Engineer: The target is Elongin-B: MDVFLMIRRHKTTIFTDAKESSTVFELKRIVEGILKRPPDEQRLYKDDQLLDDGKTLGECGFTSQTARPQAPATVGLAFRAEDTFEALCIEPFSSPPELPDVMKPQDSGSSANEQAVQ

The starting nanobody, numbered sequentially like the target: QVQLVESGGGSVQAGGSLRLSCAASGSFSSITALGWFRQAPGKEREGVAALWRPSGGAYYANSVKGRFTVSLDNAKNTVYLQMNSLKPEDTALYYCAASTHSFFVWGDENKMNYWGQGTQVTVSA

Modelled complex:
Amino acid sequence: MDVFLMIRRHKTTIFTDAKESSTVFELKRIVEGILKRPPDEQRLYKDDQLLDDGKTLGECGFTSQTARPQAPATVGLAFRAEDTFEALCIEPFSSPPELPDVMKPQDSGSSANEQAVQ
Amino acid sequence: QVQLVESGGGSVQAGGSLRLSCAASGSFSSITALGWFRQAPGKEREGVAALWRPSGGAYYANSVKGRFTVSLDNAKNTVYLQMNSLKPEDTALYYCAASTHSFFVWGDENKMNYWGQGTQVTVSA
Repeated sequence: MDVFLMIRRHKTTIFTDAKESSTVFELKRIVEGILKRPPDEQRLYKDDQLLDDGKTLGECGFTSQTARPQAPATVGLAFRAEDTFEALCIEPFSSPPELPDVMKPQDSGSSANEQAVQ
Repeated sequence: QVQLVESGGGSVQAGGSLRLSCAASGSFSSITALGWFRQAPGKEREGVAALWRPSGGAYYANSVKGRFTVSLDNAKNTVYLQMNSLKPEDTALYYCAASTHSFFVWGDENKMNYWGQGTQVTVSA
């Protein structure tokens, strides 16, 4: 099952998809490829909850029902500076126009996706 | 190889509307993100609106939310930016950009693979 994610830190927002069965560590490897920071310098969060490397995204609560294409779930990201991790900090992100029948998370500047007519 | 050609720019009074078009040619199926950036005189180029094709999501800068709409016509390989309720602050050179990555980093021009030449939008008071 695919989950659709926004990985967010400060002003940075990365859109990507992953398997619900993927581990938190595997997601850190994706972040490493994009932002060039190794997994041991990363912390990933759901809301305020620090995520354990060995758990799957599904075990952390990212499911195909809660992390949907039109309402991706937020994964918080913090980096280590020398010996300590920075506090989790996510800058506000503009919301897409809200569709009448779309439900979305609201806890970190959530996005509701506008569907493009094709 | 992807080529992007913008059109639809021009001059309009505040409160008016314009629709920008960006025709894509070449390997359109490889594109995963399409969007618009703008650069006002004396300012840095900023992200305006983008489509992330894998999810179908559209994302906007706070300054344009509710006024601008990005959309894609797959049959014409064309992305549009409908700009309503235009303000003098929207005056800028507008660029179409595309990415072929398996991810999309909002507003990061350095992650975009292809760029158009830009089309000027001027909004008078």

Analyst: All structures and binding outcomes here are computed from modelled interfaces, not measured.

Engineer: The first mutant changes the binder's CDR3: serine 102 to valine and phenylalanine 104 to leucine. Ser102 grazes target Thr16, while Phe104 packs against target Phe15 and shares a backbone hydrogen bond with it. What happens to the bound state?

Analyst: It is predicted to be greatly destabilised, with no reliable pose. Either edit could be responsible, and the starting design remains the parent.

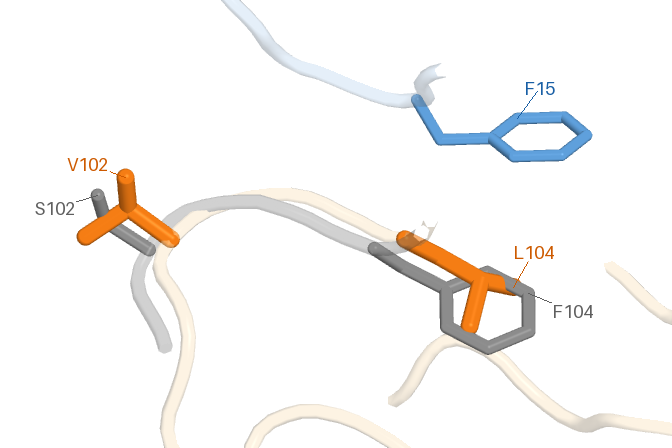
Serine 102 to valine and phenylalanine 104 to leucine, overlaid on the parent's pose near target Phe15, with old side chains gray, new ones orange and target residues blue. The close-ups each come from a single predicted structure, whose polar contacts are dashed; only those that persist from model to model count as bonds in the text.

Engineer: Imagine phenylalanine 103 to tyrosine with lysine 111 to leucine, both in CDR3. Phe103 rests on the target's helical Ile34, which Lys111 only brushes. How would affinity compare?

Analyst: Predicted affinity is far lower. The mutant finds no convincing placement, and this pair cannot separate the added hydroxyl from the lost charge.

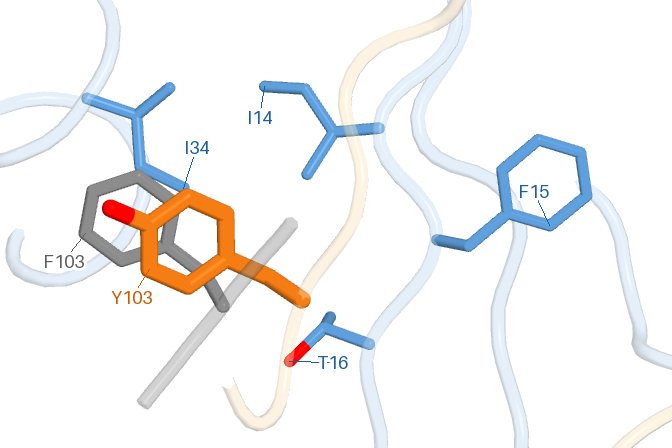
Phenylalanine 103 to tyrosine near target Thr16 and Ile34.

Engineer: Does binding survive phenylalanine 103 to tryptophan with tryptophan 106 to glycine? Besides Phe103's contact with target Ile34, CDR3's Trp106 lies against target Phe93 and hydrogen-bonds to Thr13, backbone to backbone.

Analyst: No, predicted binding weakens sharply and the pose is uncertain. Glycine may loosen the loop, or the larger ring at 103 may fit poorly.

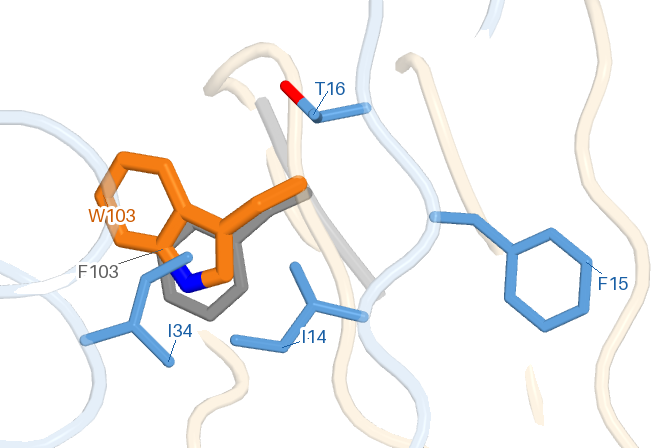
Phenylalanine 103 to tryptophan near target Thr16 and Ile34.

Engineer: If I combine leucine 51 to phenylalanine in CDR2 with phenylalanine 104 to leucine, does binding go down? Leu51 has no stable target contact, and Phe104 sits on target Phe15.

Analyst: No, predicted binding goes up, and this becomes the parent. The pose shifts, Leu104 keeps both the packing and the backbone bond, and Phe51 makes no lasting contact. Credit cannot be divided, but leucine's fit here casts suspicion on Val102 in the first mutant.

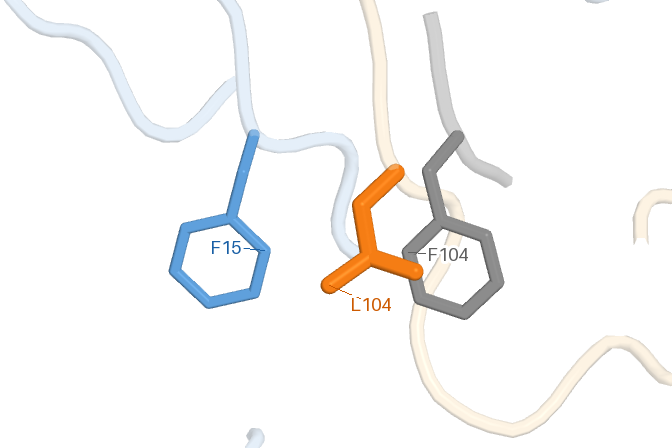
Phenylalanine 104 to leucine beside target Phe15.

Engineer: Does tyrosine 59 to tryptophan compromise recognition? This CDR2 tyrosine now packs against target Phe15 and Pro97.

Analyst: Yes, predicted recognition is badly compromised, leaving no dependable pose. The double ring may be the wrong shape for that space.

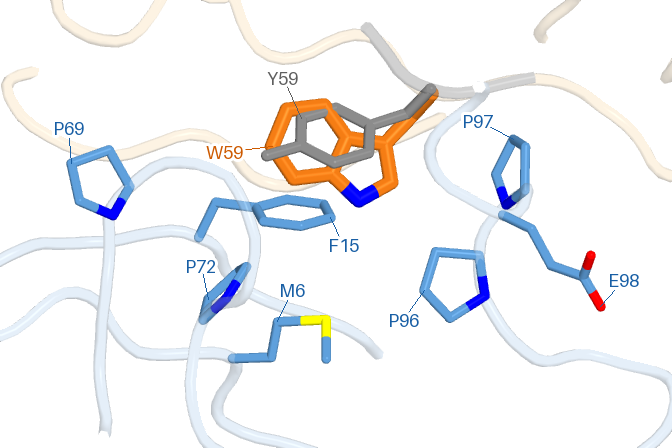
Tyrosine 59 to tryptophan, overlaid on the parent's pose near target Phe15 and Pro97.

Engineer: Would alanine 58 to glutamine with phenylalanine 103 to methionine hold the target more firmly? Ala58, in CDR2, has no regular contact, while Phe103 meets target Ile34.

Analyst: No, much less firmly in the prediction, and the pose is unresolved. Flexible methionine may replace a flat ring poorly, though glutamine could also be the cause.

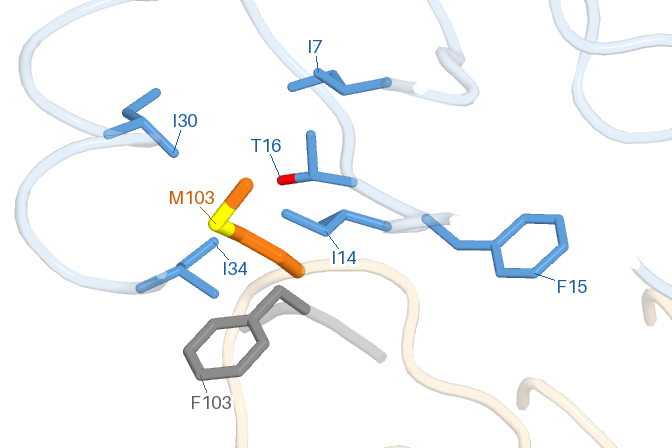
Phenylalanine 103 to methionine, overlaid on the parent's pose near target Ile30 and Ile34.

Engineer: How does phenylalanine 103 to tyrosine alone, at that same contact with target Ile34, affect the bound state?

Analyst: The modelled bound state is stabilised, so Tyr103 joins the parent. It still packs on target Ile34, in a shifted pose, and the contacts don't explain the gain. Its earlier failure may reflect Leu111 or the different parent.

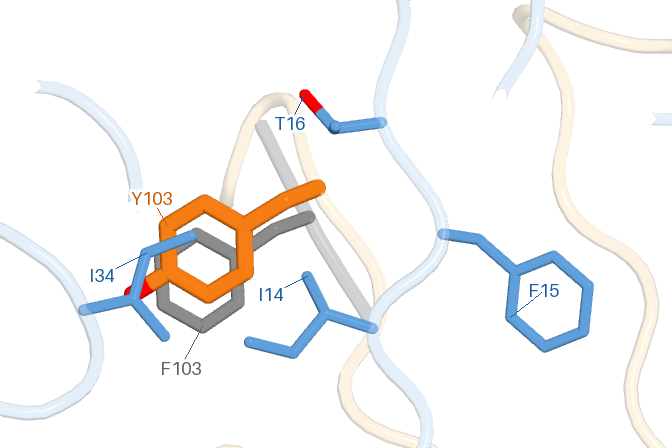
Phenylalanine 103 to tyrosine near target Phe15, Thr16 and Ile34.

Engineer: Suppose the only difference is leucine 104 to glycine, where leucine supplies packing and a backbone bond to target Phe15. How does affinity compare?

Analyst: Expected affinity is much lower, with no settled pose. Glycine could still form the backbone bond, so the side chain probably matters, both covering the target's ring and restraining the loop.

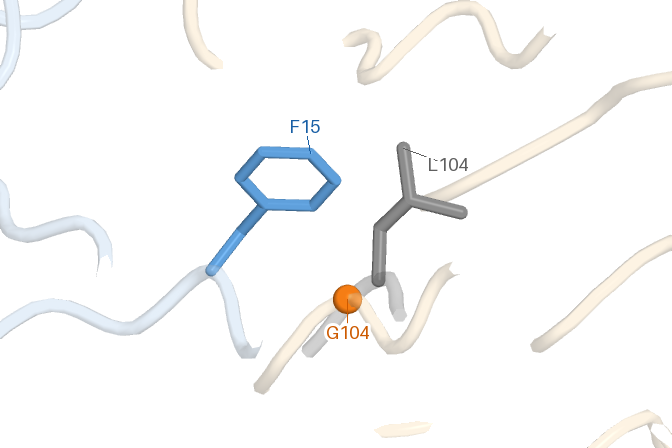
Leucine 104 to glycine beside target Phe15.

Engineer: Lys111 now donates a hydrogen bond to the backbone of target Ile34. Does binding survive lysine 111 to tyrosine?

Analyst: Yes, predicted binding improves, and the edit carries forward. The pose adjusts, and Tyr111 keeps that bond while also packing against Ile34. Tyrosine probably suits this spot by offering both a donor and a nonpolar face. Leucine, tried earlier, lacks a side-chain donor.

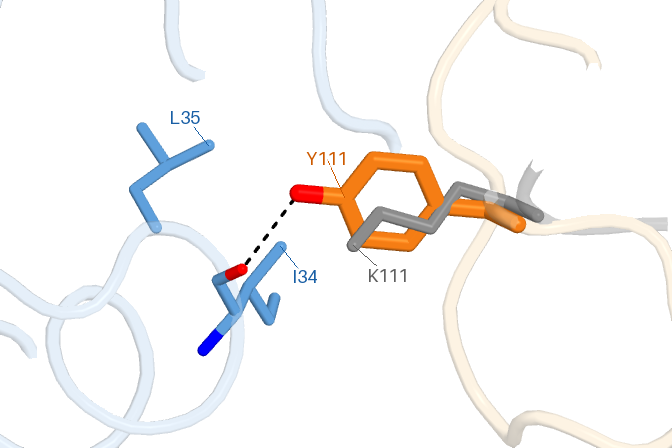
Lysine 111 to tyrosine beside target Ile34 and Leu35.

Engineer: If I introduce tyrosine 59 to lysine, replacing the ring against target Phe15 and Pro97, does binding go down?

Analyst: Yes, predicted binding drops steeply, and no credible pose emerges. A charged, flexible chain probably suits these nonpolar rings poorly. Since tryptophan also fails, shape seems to matter too.

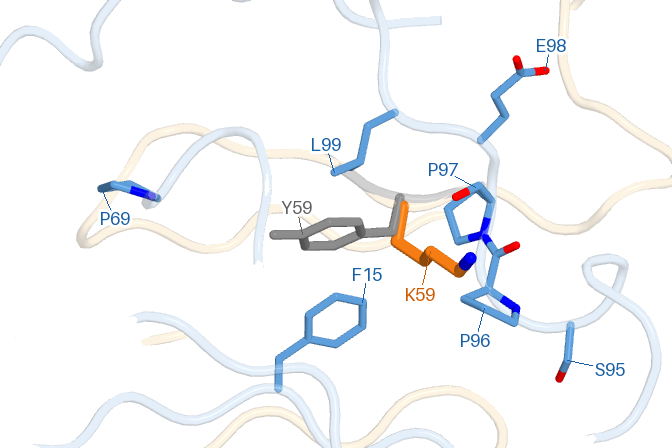
Tyrosine 59 to lysine, overlaid on the parent's pose near target Phe15, Pro97 and Glu98.

Engineer: Does tyrosine 103 to isoleucine, at the contact with target Ile34, compromise recognition?

Analyst: Yes, severely in the prediction, with no trustworthy pose. Hydrophobicity alone seems insufficient, as a short, branched side chain may not reproduce the ring's broad contact.

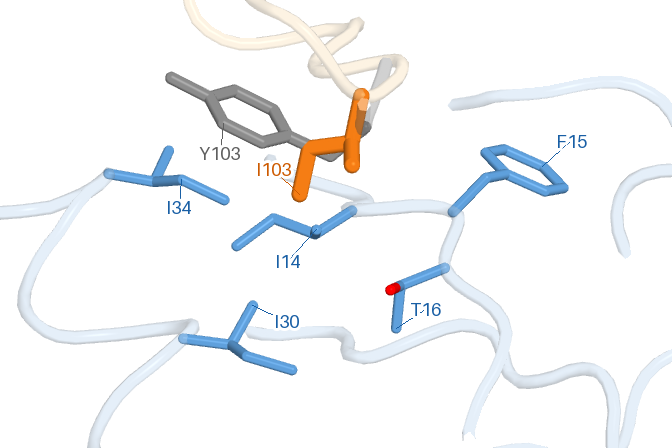
Tyrosine 103 to isoleucine near target Ile30 and Ile34.

Engineer: I'm curious whether phenylalanine 51 to tyrosine leaves the target more firmly bound. Phe51 has no persistent contact with it.

Analyst: No, it is predicted to be held less firmly. The pose moves, yet Tyr51 makes no stable contact either, so any effect of the hydroxyl is probably indirect.

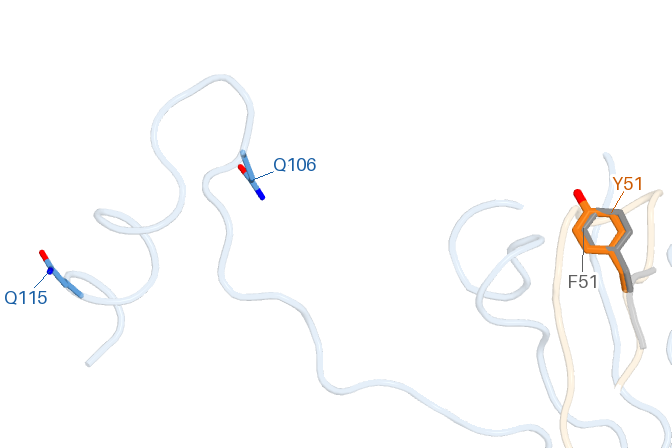
Phenylalanine 51 to tyrosine, with target Gln106 and Gln115.

Engineer: And phenylalanine 51 to leucine, restoring the original residue at that non-contacting position? What happens to the bound state?

Analyst: It is computed to be destabilised. Leu51 has no consistent contact, but the pose shifts and the binder's neighbouring Trp52 loses its packing against target Phe4. Phe51 therefore helps in this parent, perhaps by positioning CDR2.

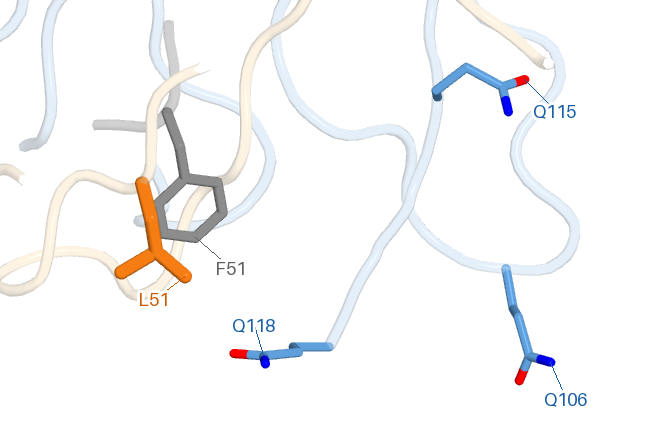
Phenylalanine 51 to leucine, with target Gln106, Gln115 and Gln118.

Engineer: Imagine tryptophan 52 to phenylalanine with tyrosine 103 to phenylalanine. Trp52 spans target Phe4, Phe15 and Thr16, and Tyr103 rests on target Ile34. How would affinity compare?

Analyst: Predicted affinity is far lower. In the altered pose, Phe103 still meets target Ile34, but Phe52 reaches only Phe15. The smaller ring at 52 plausibly costs coverage, although the pair also undoes the earlier gain at 103.

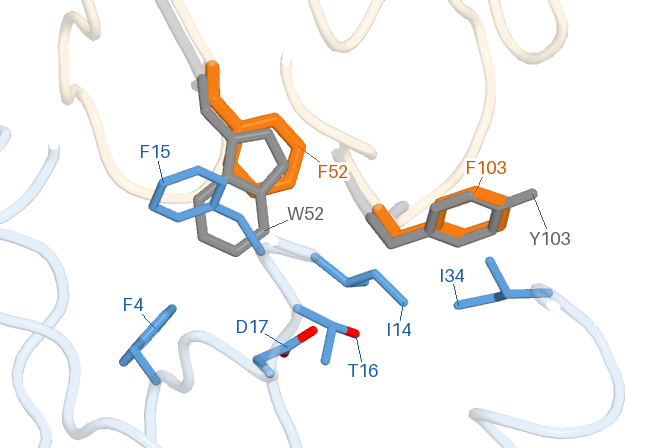
Tryptophan 52 to phenylalanine and tyrosine 103 to phenylalanine near target Phe4, Phe15, Thr16 and Ile34.

Engineer: Does binding survive leucine 104 to threonine, where leucine packs against and backbone-bonds to target Phe15?

Analyst: No, modelled binding weakens greatly, without a clear pose. Threonine is probably too short and polar to cover that ring as leucine and phenylalanine do.

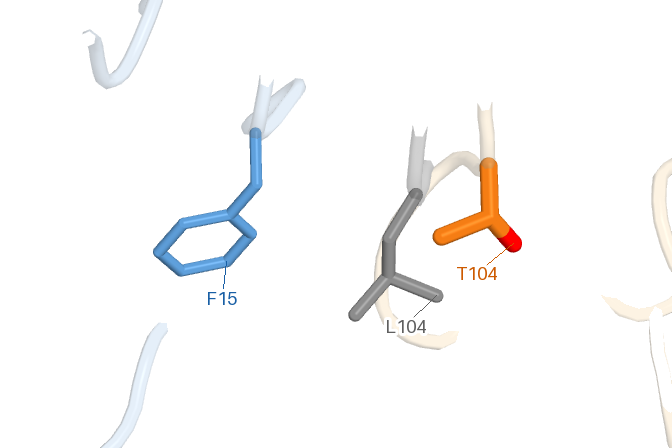
Leucine 104 to threonine, overlaid on the parent's pose beside target Phe15.

Engineer: If I pair phenylalanine 51 to isoleucine with tyrosine 103 to lysine, does binding go down? Phe51 lacks a stable contact, and Tyr103 lies against target Ile34.

Analyst: Yes, predicted binding drops heavily. Ile51 makes no lasting contact, while Lys103 forms a salt bridge with target Asp17, hydrogen-bonds to Thr16 and packs against Thr16, Ile30 and Ile34. But the pose shifts: the binder's Val105 leaves target Ile14, and Tyr111 loses its bond to target Ile34. The new contacts apparently don't repay those losses, and either edit may be responsible.

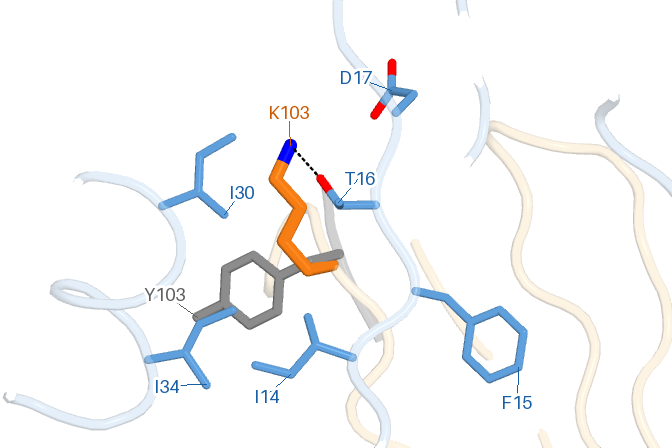
Tyrosine 103 to lysine near target Thr16, Asp17, Ile30 and Ile34.

Engineer: Which design is best overall?

Analyst: The parent carrying Phe51, Tyr103, Leu104 and Tyr111, predicted to bind far better than the start, with a confidently modelled interface: QVQLVESGGGSVQAGGSLRLSCAASGSFSSITALGWFRQAPGKEREGVAAFWRPSGGAYYANSVKGRFTVSLDNAKNTVYLQMNSLKPEDTALYYCAASTHSYLVWGDENYMNYWGQGTQVTVSA

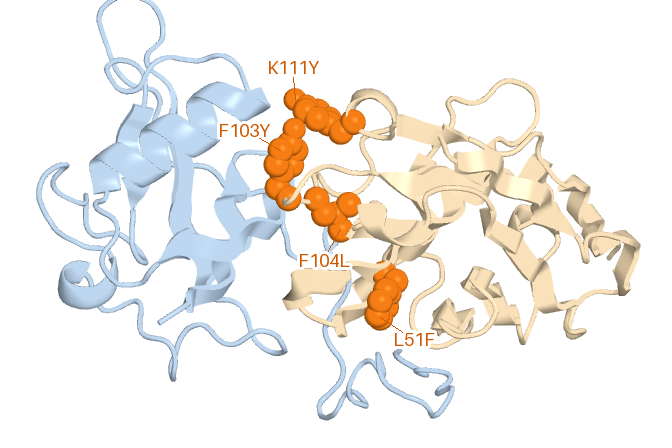
The final complex, with the target pale blue, the binder pale orange and side chains that differ from the start as orange spheres.

Engineer: What does this target want from a binder?

Analyst: The predictions favor backbone pairing with the target's strand at Thr13 and Phe15, through binder Trp106 and Leu104, with Val105 against target Ile14. Around target Phe15 they favor a sizeable nonpolar residue at binder position 104, tyrosine at 59 and probably tryptophan's reach at 52, backed by phenylalanine at 51. At target Ile34 they favor an aromatic ring at 103, preferably tyrosine, and a tyrosine at 111 that both packs and hydrogen-bonds.

The model also shows salt bridges from the binder's framework Arg19 and Lys65 to target Glu114 and Glu98, respectively, though no mutant tests them. The predictions argue against glycine or threonine at 104, tryptophan or lysine at 59, isoleucine at 103, replacing Phe51, and gaining polar contacts at the expense of the established fit.